The target is an endonuclease from Alphaproteobacteria, possibly one domain of it; endonucleases cut nucleic acid strands. The binder is a nanobody, changed step by step. Each candidate is built from the running best and compared with it. Every structure and every binding effect described here is computed, not measured.

Target sequence: MAREYFVYILASQRNGTLYVGVTSDLSRRVWEHREGSSSGFTRKYGVTRLVCYESFQDIGDAIRREKVLKRWRRVWKLELIEAENPQWLDLYETLNC

Starting nanobody: QVQLVESGGGLVQAGGSLRLSCAASGRTFNIASMGWFRQAPGKEREFVAAISLVFKRTYYADSVKGRFTISRDNAKNTVYLQMNSLKPEDTAVYYCAASEMPDSSDSTVDYDYWGQGTQVTVSS

The two are predicted to dock like this:
Amino acid sequence: MAREYFVYILASQRNGTLYVGVTSDLSRRVWEHREGSSSGFTRKYGVTRLVCYESFQDIGDAIRREKVLKRWRRVWKLELIEAENPQWLDLYETLNC
Amino acid sequence: QVQLVESGGGLVQAGGSLRLSCAASGRTFNIASMGWFRQAPGKEREFVAAISLVFKRTYYADSVKGRFTISRDNAKNTVYLQMNSLKPEDTAVYYCAASEMPDSSDSTVDYDYWGQGTQVTVSS
């Protein structure tokens, strides 16, 4: 079975504070953010809504993608989110379906 | 990593047309924009055209507007430069370039990957 890795963007709200991360277990990692058990930035600013994610088969590709997205200007990240999720829905609600 | 391969260059008479292709291969998932530059003998490499693959915006140098068109196929790994109404001044080596930045630039330093170039020669 091929392993999956995810690069994801969390938001505090529509057009809010953004956080970019990478994980091998998206549901558990986002759950940790929502519960406040991940200290630091996301807890301080309430950055818990999963607004965008991309899957990869190779961890090197995922890490490279995460680094590239962190270098993008905010406006480019907003356009990326809105291309597929214009309503800024919390995609966490669909991960367990 | 990423390899860019240009094709479609050659010799053409003034007023003629050529279509250049650039195929990207390898780990292309981070390629967010692509462009064309050209370099004539004794001159600096100059911007020709660029396209954002993410935002679908196109940009052209003033010297080619209305004559050249950059486009992409249904797969985002190949871009084309349709060159019409060619002039001897268009003679150059044409280079394909790619960037991880989704908004295109007319500066060579903003591009991460480069092809080997293809010669276009326009005769009188």

Numbering simply counts along each chain as shown, so it is not a standard antibody scheme.

The target site is mostly helical. Arg64, Arg65 and Arg71 give it positive charge, Asp61 and Glu79 add negative spots, and Val68, Trp72, Trp76 and Leu80 offer nonpolar surface, with Phe56 on a nearby strand. In the starting model, binder CDR1 (Arg27, Phe29, Asn30) lies over Phe56, Asp61, Arg65 and Val68. CDR2 (Val54, Phe55, Arg57) meets Trp72, Trp76 and Glu79. CDR3 (Glu100 to Asp103) reaches Arg64, Val68, Arg71 and both tryptophans.

## Candidate 1: Asn30Asp/Asp103Gly

What happens if CDR1 gains a negative charge while CDR3 loses one? Binder Asn30 hydrogen-bonds to target Arg65 and rests against Arg65 and Val68. Binder Asp103 lies against Trp76.

Prediction: a large loss, so the start remains the running best. The model finds no trustworthy placement for this candidate, so there are no new contacts to read. One likely factor is that Gly103 has no side chain to cover Trp76. Asp30 looks suited to Arg65 by charge, but that does not rescue the pair.

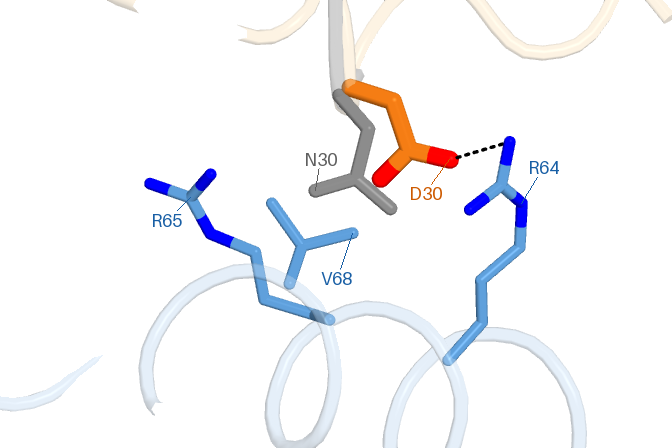
Asn30Asp near target Arg64, Arg65 and Val68, with the old side chain gray, the new one orange and the target residues blue. In every panel, a dashed line is a polar contact in that particular model; a bond that most other predictions lack is treated as absent in the text.

## Candidate 2: Pro102Thr

Can a polar residue replace the proline in CDR3? Pro102 sits against both Trp72 and Trp76.

Prediction: this single change is expected to hurt badly, and it is not kept. The binding pose becomes uncertain, so Thr102 has no reliable contacts. Thr brings a polar group to a place where nonpolar Pro covered two aromatic residues, which may be part of the cause.

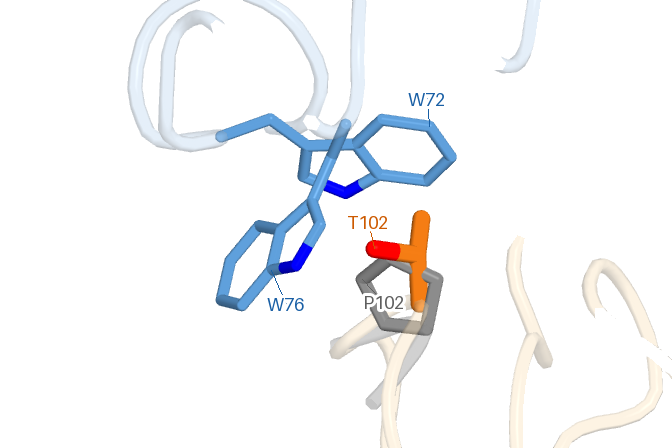
Pro102Thr, laid onto the earlier design's pose, beside target Trp72 and Trp76.

## Candidate 3: Phe55Ser

Does CDR2 need its large aromatic residue? Phe55 lies against Trp76 and Glu79, and Ser is much smaller and polar.

Prediction: the candidate outperforms the running best in silico, and Ser55 is carried forward. Ser55 itself only grazes Glu79. Elsewhere, binder Ala32 now touches Trp72 and Val54 touches Glu79. Perhaps the smaller side chain leaves its neighbours room to settle closer.

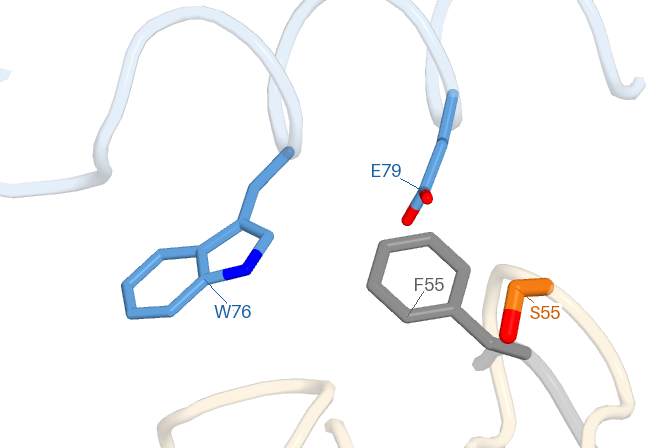
Phe55Ser near target Trp76 and Glu79.

## Candidate 4: Asn30Ser/Ala32Ser/Ser55Arg/Asp103Ser

What do three serines and one arginine do together? Asn30 bonds to Arg65 and covers Arg65 and Val68, Ala32 rests on Trp72, Ser55 makes slight contact with Glu79, and Asp103 lies on Trp76.

Prediction: the modelled interaction gets much weaker, and none of the four is kept. No dependable pose emerges, so the damage cannot be assigned to one change. Ser30 is shorter than Asn and may reach Arg65 less well. Arg55 has the right charge for Glu79, yet the set still fails to hold.

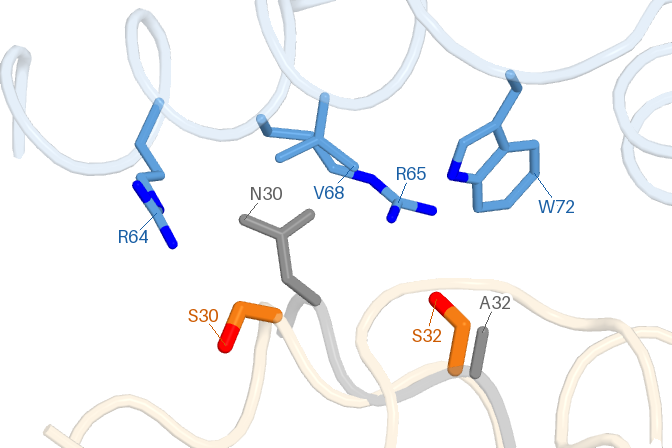
Asn30Ser and Ala32Ser around target Arg64, Arg65, Val68 and Trp72.

## Candidate 5: Arg27Glu/Met101Phe

Can CDR1 reverse its charge while CDR3 gains an aromatic ring? Arg27 forms a salt bridge with Asp61, and Met101 packs against Trp76.

Prediction: a loss, though not a drastic one; the running best stands. Glu27 forms a salt bridge with Arg64 but also sits close to Asp61, where like charges should repel. Phe101 covers more than Met did, reaching Arg71, Trp72 and Trp76. The repulsion may outweigh these gains, but the contacts do not settle it.

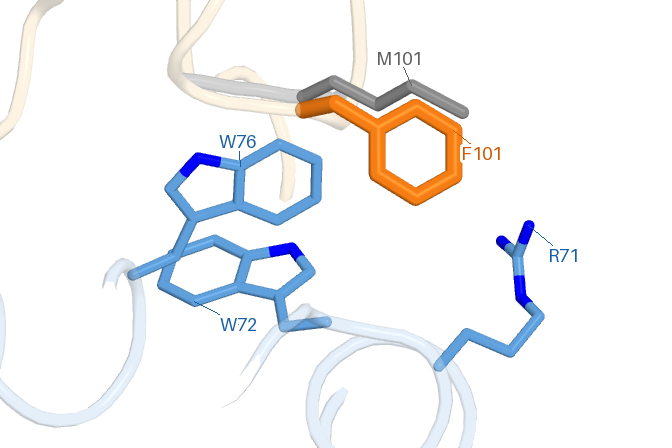
Met101Phe beside target Arg71, Trp72 and Trp76.

## Candidate 6: Val54Leu/Asp103Asn

What if CDR2 gains a slightly larger nonpolar side chain and CDR3 drops a charge? Val54 touches Glu79 and Leu80, while Asp103 lies against Trp76.

Prediction: a gain, and both changes join the running best. Leu54 keeps the old contacts and adds Trp72 and Trp76. Asn103 stays on Trp76, and nearby Met101 now also touches Trp72. Leu's extra nonpolar surface probably helps, but the two changes were not tested apart.

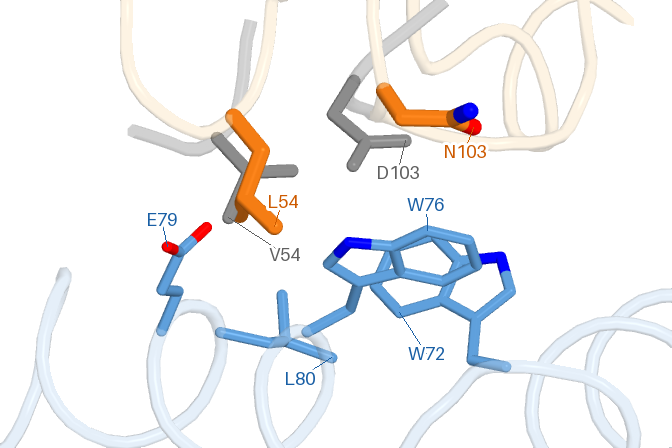
Val54Leu and Asp103Asn near target Trp72, Trp76, Glu79 and Leu80.

## Candidate 7: Met101Tyr

Is a tyrosine welcome at the centre of CDR3? Met101 rests on Arg71, Trp72 and Trp76.

Prediction: the candidate underperforms in silico, and Met101 stays. Tyr101 still packs on both tryptophans and gains a hydrogen bond to Arg71. On paper that looks like an improvement, so the contacts do not explain the loss.

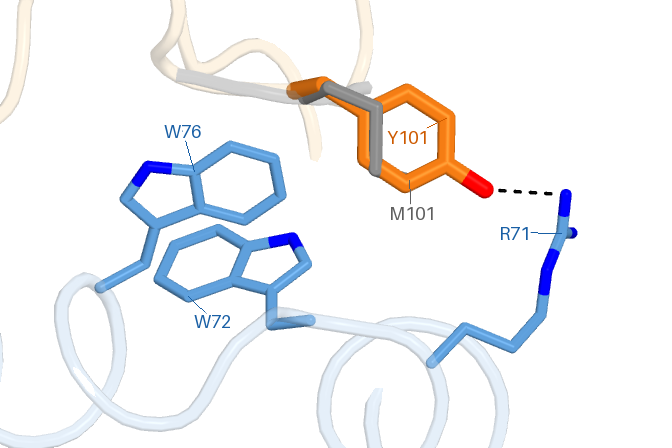
Met101Tyr beside target Arg71, Trp72 and Trp76.

## Candidate 8: Arg27Lys/Ala32Leu/Glu100Ile/Pro102Ala

How do four changes across CDR1 and CDR3 combine? Arg27 forms a salt bridge with Asp61 and a hydrogen bond to the backbone of Gly60. Ala32 lightly touches Trp72. Glu100 forms salt bridges with Arg64 and Arg71, lies on Val68, and hydrogen-bonds to Trp72 through its own backbone. Pro102 covers Trp72 and Trp76.

Prediction: a severe loss, with nothing carried forward. The model cannot place the binder with confidence, and four simultaneous changes leave the cause open. One possible contributor is Ala102, which offers the tryptophans less nonpolar surface than Pro.

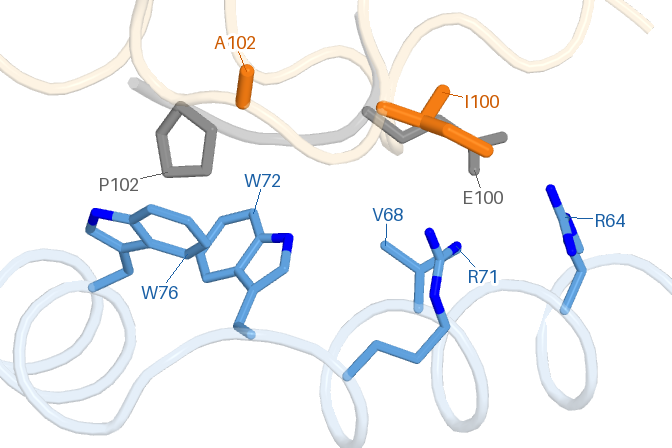
Glu100Ile and Pro102Ala, laid onto the earlier design's pose, near target Arg64, Val68, Arg71, Trp72 and Trp76.

## Candidate 9: Phe29Gln/Ala32Tyr

Can the aromatic ring in CDR1 move from position 29 to position 32? Phe29 covers Phe56, Asp61, Arg64 and Arg65, while Ala32 hardly meets Trp72.

Prediction: this is expected to hurt a great deal, so Phe29 and Ala32 remain. Gln29 keeps only Phe56. Tyr32 makes hydrogen bonds to Glu54 and Arg65 and packs on Arg65, Trp72 and Leu80, but Asn30 loses its contacts with Arg65 and Val68. Gln is polar and lacks a ring, which likely explains part of the lost cover at 29.

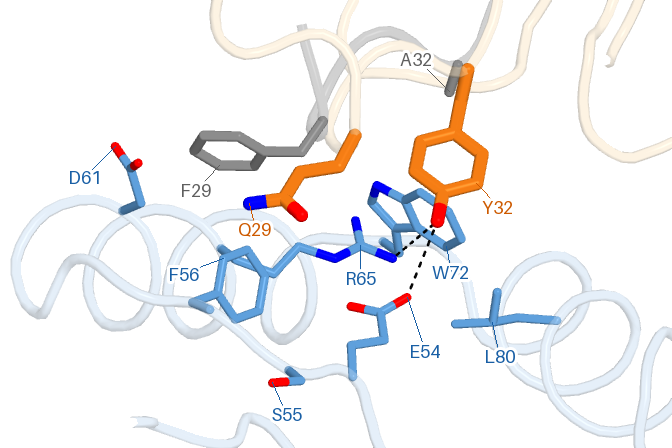
Phe29Gln and Ala32Tyr near target Glu54, Ser55, Phe56, Asp61, Arg65, Trp72 and Leu80.

## Candidate 10: Arg27Glu/Phe29Tyr/Glu100Phe/Met101Phe

What if the pair from Candidate 5 returns with two new aromatic residues? Arg27 bonds to Asp61 and the Gly60 backbone, and Phe29 covers Phe56, Asp61, Arg64 and Arg65. Glu100 pairs with Arg64 and Arg71, rests on Val68, and has a backbone hydrogen bond to Trp72. Met101 lies on Arg71, Trp72 and Trp76.

Prediction: the modelled interaction gets stronger, and all four changes are carried forward. Glu27 forms a salt bridge with Arg64. Tyr29 still packs on Phe56, Asp61 and Arg65, and adds hydrogen bonds to Asp61 and Arg64 plus one from its backbone to Arg65. Phe100 gives up the salt bridges but keeps Val68 and the backbone bond, and Phe101 keeps Met's contacts. Asn30 also gains a bond to the backbone of Arg64. Tyr's polar group, added to a ring, probably helps, though the set cannot be divided into separate credits.

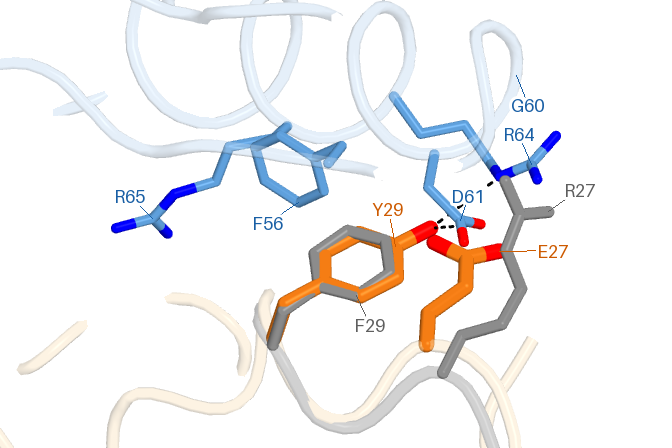
Phe29Tyr and Arg27Glu around target Phe56, Gly60, Asp61, Arg64 and Arg65.

## Candidate 11: Glu27Gly/Tyr29Phe/Phe101Leu/Pro102Gly

How much can be trimmed from CDR1 and CDR3 at once? Glu27 pairs with Arg64. Tyr29 packs on Phe56, Asp61 and Arg65 and bonds to Asp61, Arg64 and Arg65. Phe101 covers Arg71, Trp72 and Trp76, and Pro102 covers the two tryptophans.

Prediction: a heavy loss, and the running best is unchanged. The pose is no longer reliable, so no single change can be blamed. Gly27 has no side chain with which to pair with Arg64, a plausible part of the cost.

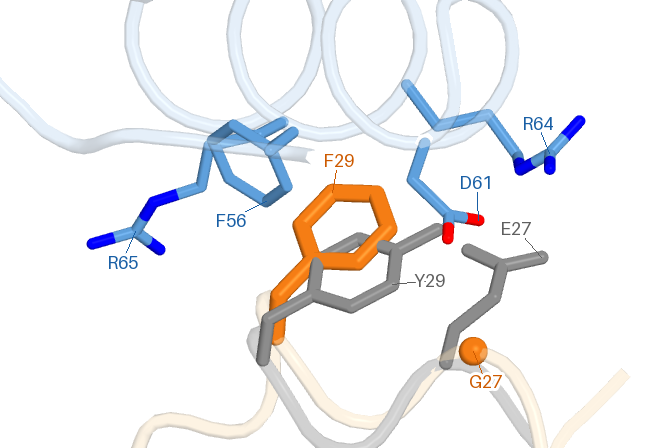
Tyr29Phe and Glu27Gly, laid onto the earlier design's pose, near target Phe56, Asp61, Arg64 and Arg65.

## Candidate 12: Asn30Asp/Leu54Asp/Phe100Tyr/Asn103Gly

Can the interface take two new acids, a tyrosine and a glycine? Asn30 bonds to Arg65 and the Arg64 backbone while covering Arg65 and Val68. Leu54 packs on Trp72, Trp76, Glu79 and Leu80. Phe100 lies on Val68 with its backbone bonded to Trp72, and Asn103 rests on Trp76.

Prediction: far weaker modelled binding, so all four are dropped. The binder's placement is unresolved. Asp54 would put a charge among nonpolar residues and near the like-charged Glu79, which probably counts against it, but its share is unknown.

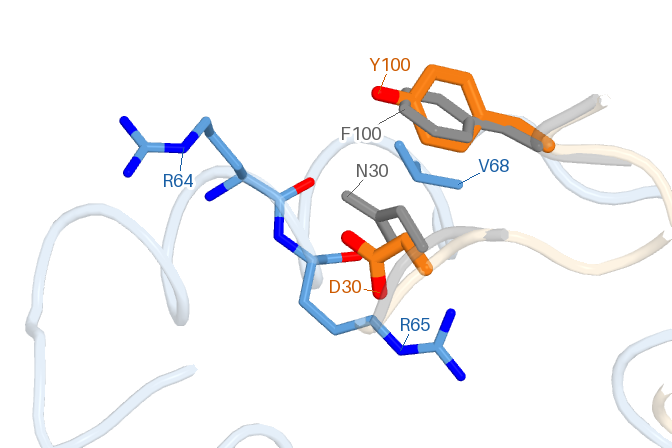
Asn30Asp and Phe100Tyr, laid onto the earlier design's pose, near target Arg64, Arg65 and Val68.

## Candidate 13: Asn30Tyr/Phe100Glu/Pro102Met/Asn103Ser

Do a larger CDR1 residue and a remade CDR3 suit the site? Asn30 holds Arg65, Val68 and the Arg64 backbone. Phe100 meets Val68 and, through its backbone, Trp72. Pro102 lies on both tryptophans, and Asn103 on Trp76.

Prediction: another large loss, with no change retained. The model gives no firm pose. Tyr30 is much bulkier than Asn and may not fit the same space. Glu100 served in earlier running bests, so it is not an obvious culprit.

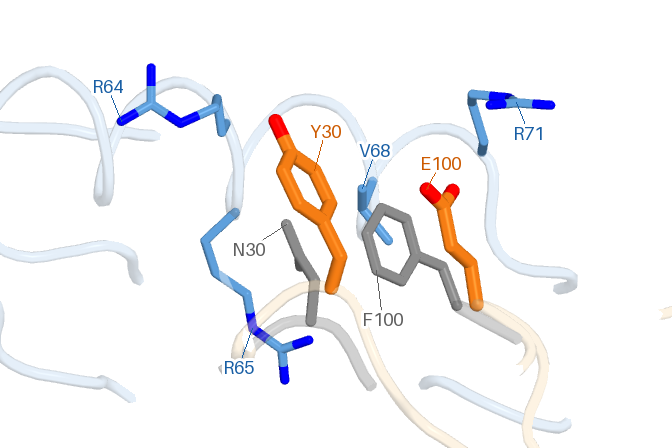
Asn30Tyr and Phe100Glu, laid onto the earlier design's pose, near target Arg64, Arg65, Val68 and Arg71.

## Candidate 14: Phe100Leu

Is any nonpolar side chain enough at position 100? Phe100 packs on Val68, and its backbone hydrogen-bonds to Trp72.

Prediction: a loss of moderate size, so Phe100 stays. Leu100 keeps both contacts, which means the listed contacts do not account for the result. Leu is smaller and has no aromatic ring, so it may simply fill the space less well.

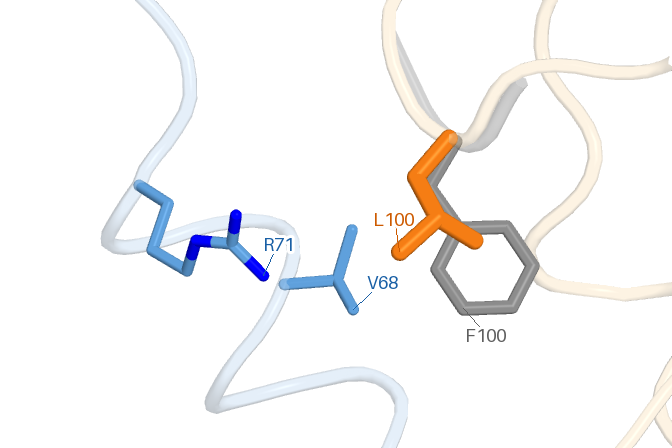
Phe100Leu near target Val68 and Arg71.

## Candidate 15: Glu27Leu/Asn103Asp

What if the charge leaves position 27 and returns at 103? Glu27 packs on Arg64 and forms a salt bridge with it, while Asn103 lies against Trp76.

Prediction: the candidate falls far behind in silico, and neither change is kept. Leu27 makes only marginal contact with Asp61, and Asn30 loses its bond to the Arg64 backbone. Asp103 still rests on Trp76. Uncharged Leu cannot form a salt bridge with Arg64, a likely contributor, although the changes came together.

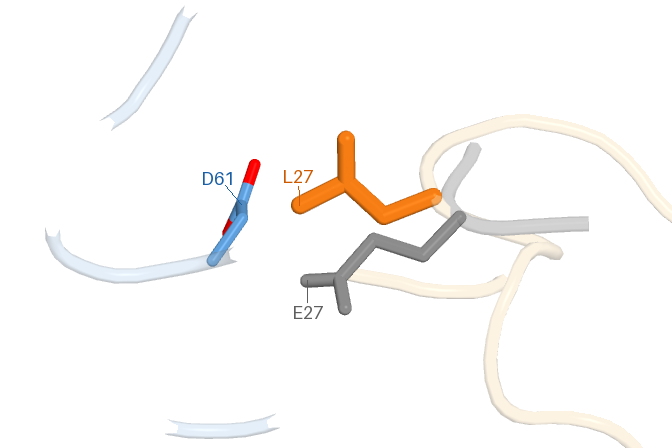
Glu27Leu near target Asp61, with the old binder laid onto the new pose.

## Candidate 16: Leu54Ser/Phe101Ser

Can two small polar residues hold the tryptophan surface? Leu54 covers Trp72, Trp76, Glu79 and Leu80, and Phe101 covers Arg71, Trp72 and Trp76.

Prediction: a steep loss; Leu54 and Phe101 remain. No credible pose is found. Both changes remove nonpolar bulk from the same part of the target, which probably weakens the predicted hold, but their effects cannot be separated.

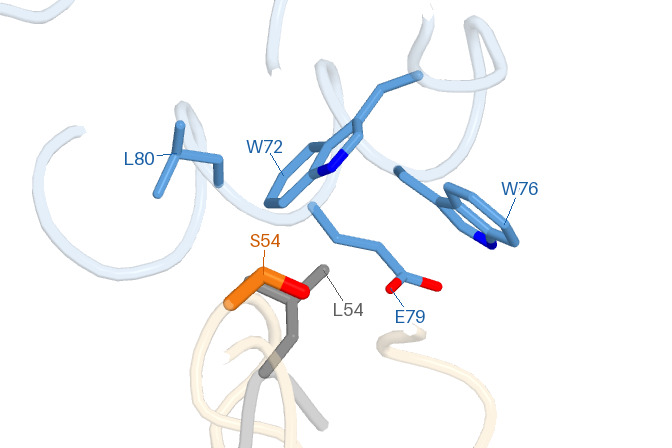
Leu54Ser near target Trp72, Trp76, Glu79 and Leu80.

## Candidate 17: Phe101Leu

Does position 101 need a ring, or only a nonpolar side chain? Phe101 touches Arg71, Trp72 and Trp76.

Prediction: this change alone is expected to hurt severely, and Phe101 is retained. Leu101 still packs on Trp76 but loses Arg71 and Trp72. Its smaller, non-aromatic side chain likely covers too little.

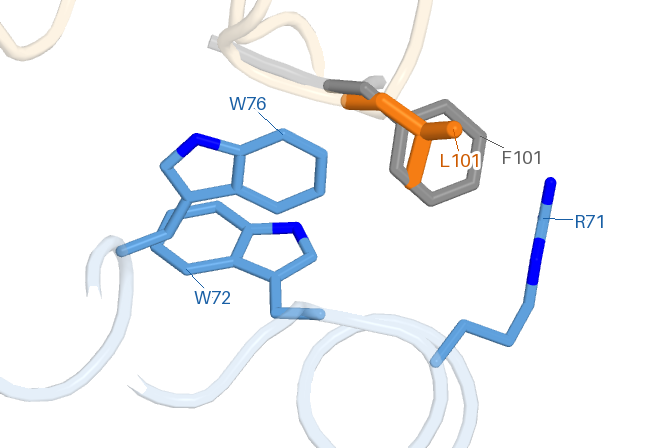
Phe101Leu beside target Arg71, Trp72 and Trp76.

## Candidate 18: Leu54Asn/Phe100His/Phe101Trp/Pro102Leu

Can a larger ring at 101 work alongside three other replacements? Leu54 packs on Trp72, Trp76, Glu79 and Leu80. Phe100 meets Val68 and bonds through its backbone to Trp72. Phe101 covers Arg71, Trp72 and Trp76, and Pro102 covers both tryptophans.

Prediction: a very large loss, and the running best holds. The pose is again too uncertain to read. Asn54 is polar where Leu offered nonpolar cover, a probable cost, but the contribution of each change stays hidden.

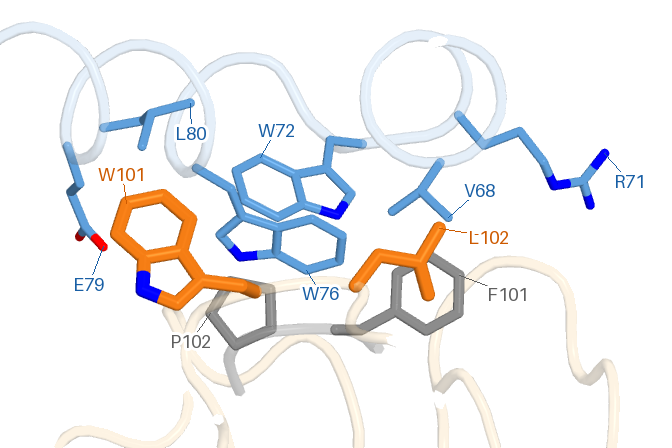
Phe101Trp and Pro102Leu among target Val68, Arg71, Trp72, Trp76, Glu79 and Leu80.

## The overall best

The best design is the one reached at Candidate 10. It differs from the start by Arg27Glu, Phe29Tyr, Val54Leu, Phe55Ser, Glu100Phe, Met101Phe and Asp103Asn, and its predicted gain over the start is large.

Final nanobody: QVQLVESGGGLVQAGGSLRLSCAASGETYNIASMGWFRQAPGKEREFVAAISLLSKRTYYADSVKGRFTISRDNAKNTVYLQMNSLKPEDTAVYYCAASFFPNSSDSTVDYDYWGQGTQVTVSS

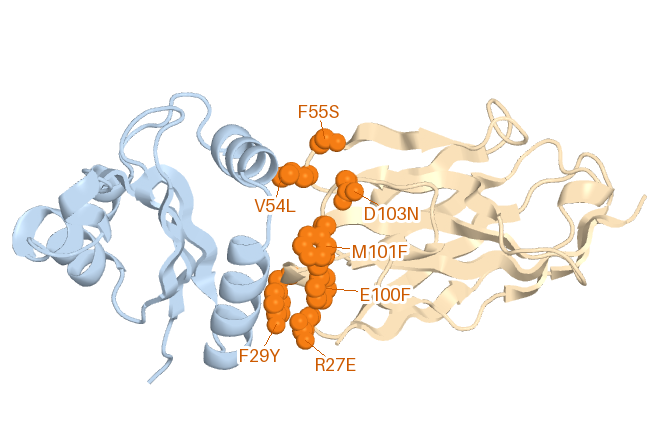
The whole final complex, with the target pale blue, the binder pale orange, and the side chains that differ from the start shown as orange spheres.

## What this target wants from a binder

The predictions favor nonpolar cover over Trp72 and Trp76, with polar and charged contacts around Asp61, Arg64 and Arg65.

In CDR3, the clearest evidence comes from changes made alone. Position 101 favors Phe: replacing it with Leu costs a great deal. Tyr also lost to Met there, in an earlier background, so a ring alone is no guarantee. Position 102 favors Pro, since Thr alone hurts badly and every other replacement sits in a losing set. Position 100 favors Phe over Leu, although Glu served in earlier running bests. At 103, Asn belongs to the best design, but no change there was tested alone.

In CDR2, position 54 seems to want nonpolar Leu; Asp, Ser and Asn all appear in sets with large losses. Position 55 does better with small Ser than with Phe, and Arg there appears only in a losing set.

In CDR1, Tyr29 combines a ring with polar contacts, and Asn30 is kept throughout, with Asp, Ser and Tyr failing only in company. Glu27 suits Arg64 by charge, yet it came with a loss in one set and a gain in another, so its value seems to depend on its neighbours. Ala32 also stays, as larger or more polar replacements appear only in losing sets.

The main things to avoid are polar or charged residues at 54, a smaller side chain at 101, and any loss of Pro102. An added hydrogen bond is not proof of improvement either: Tyr101 gains one and is still predicted to do worse.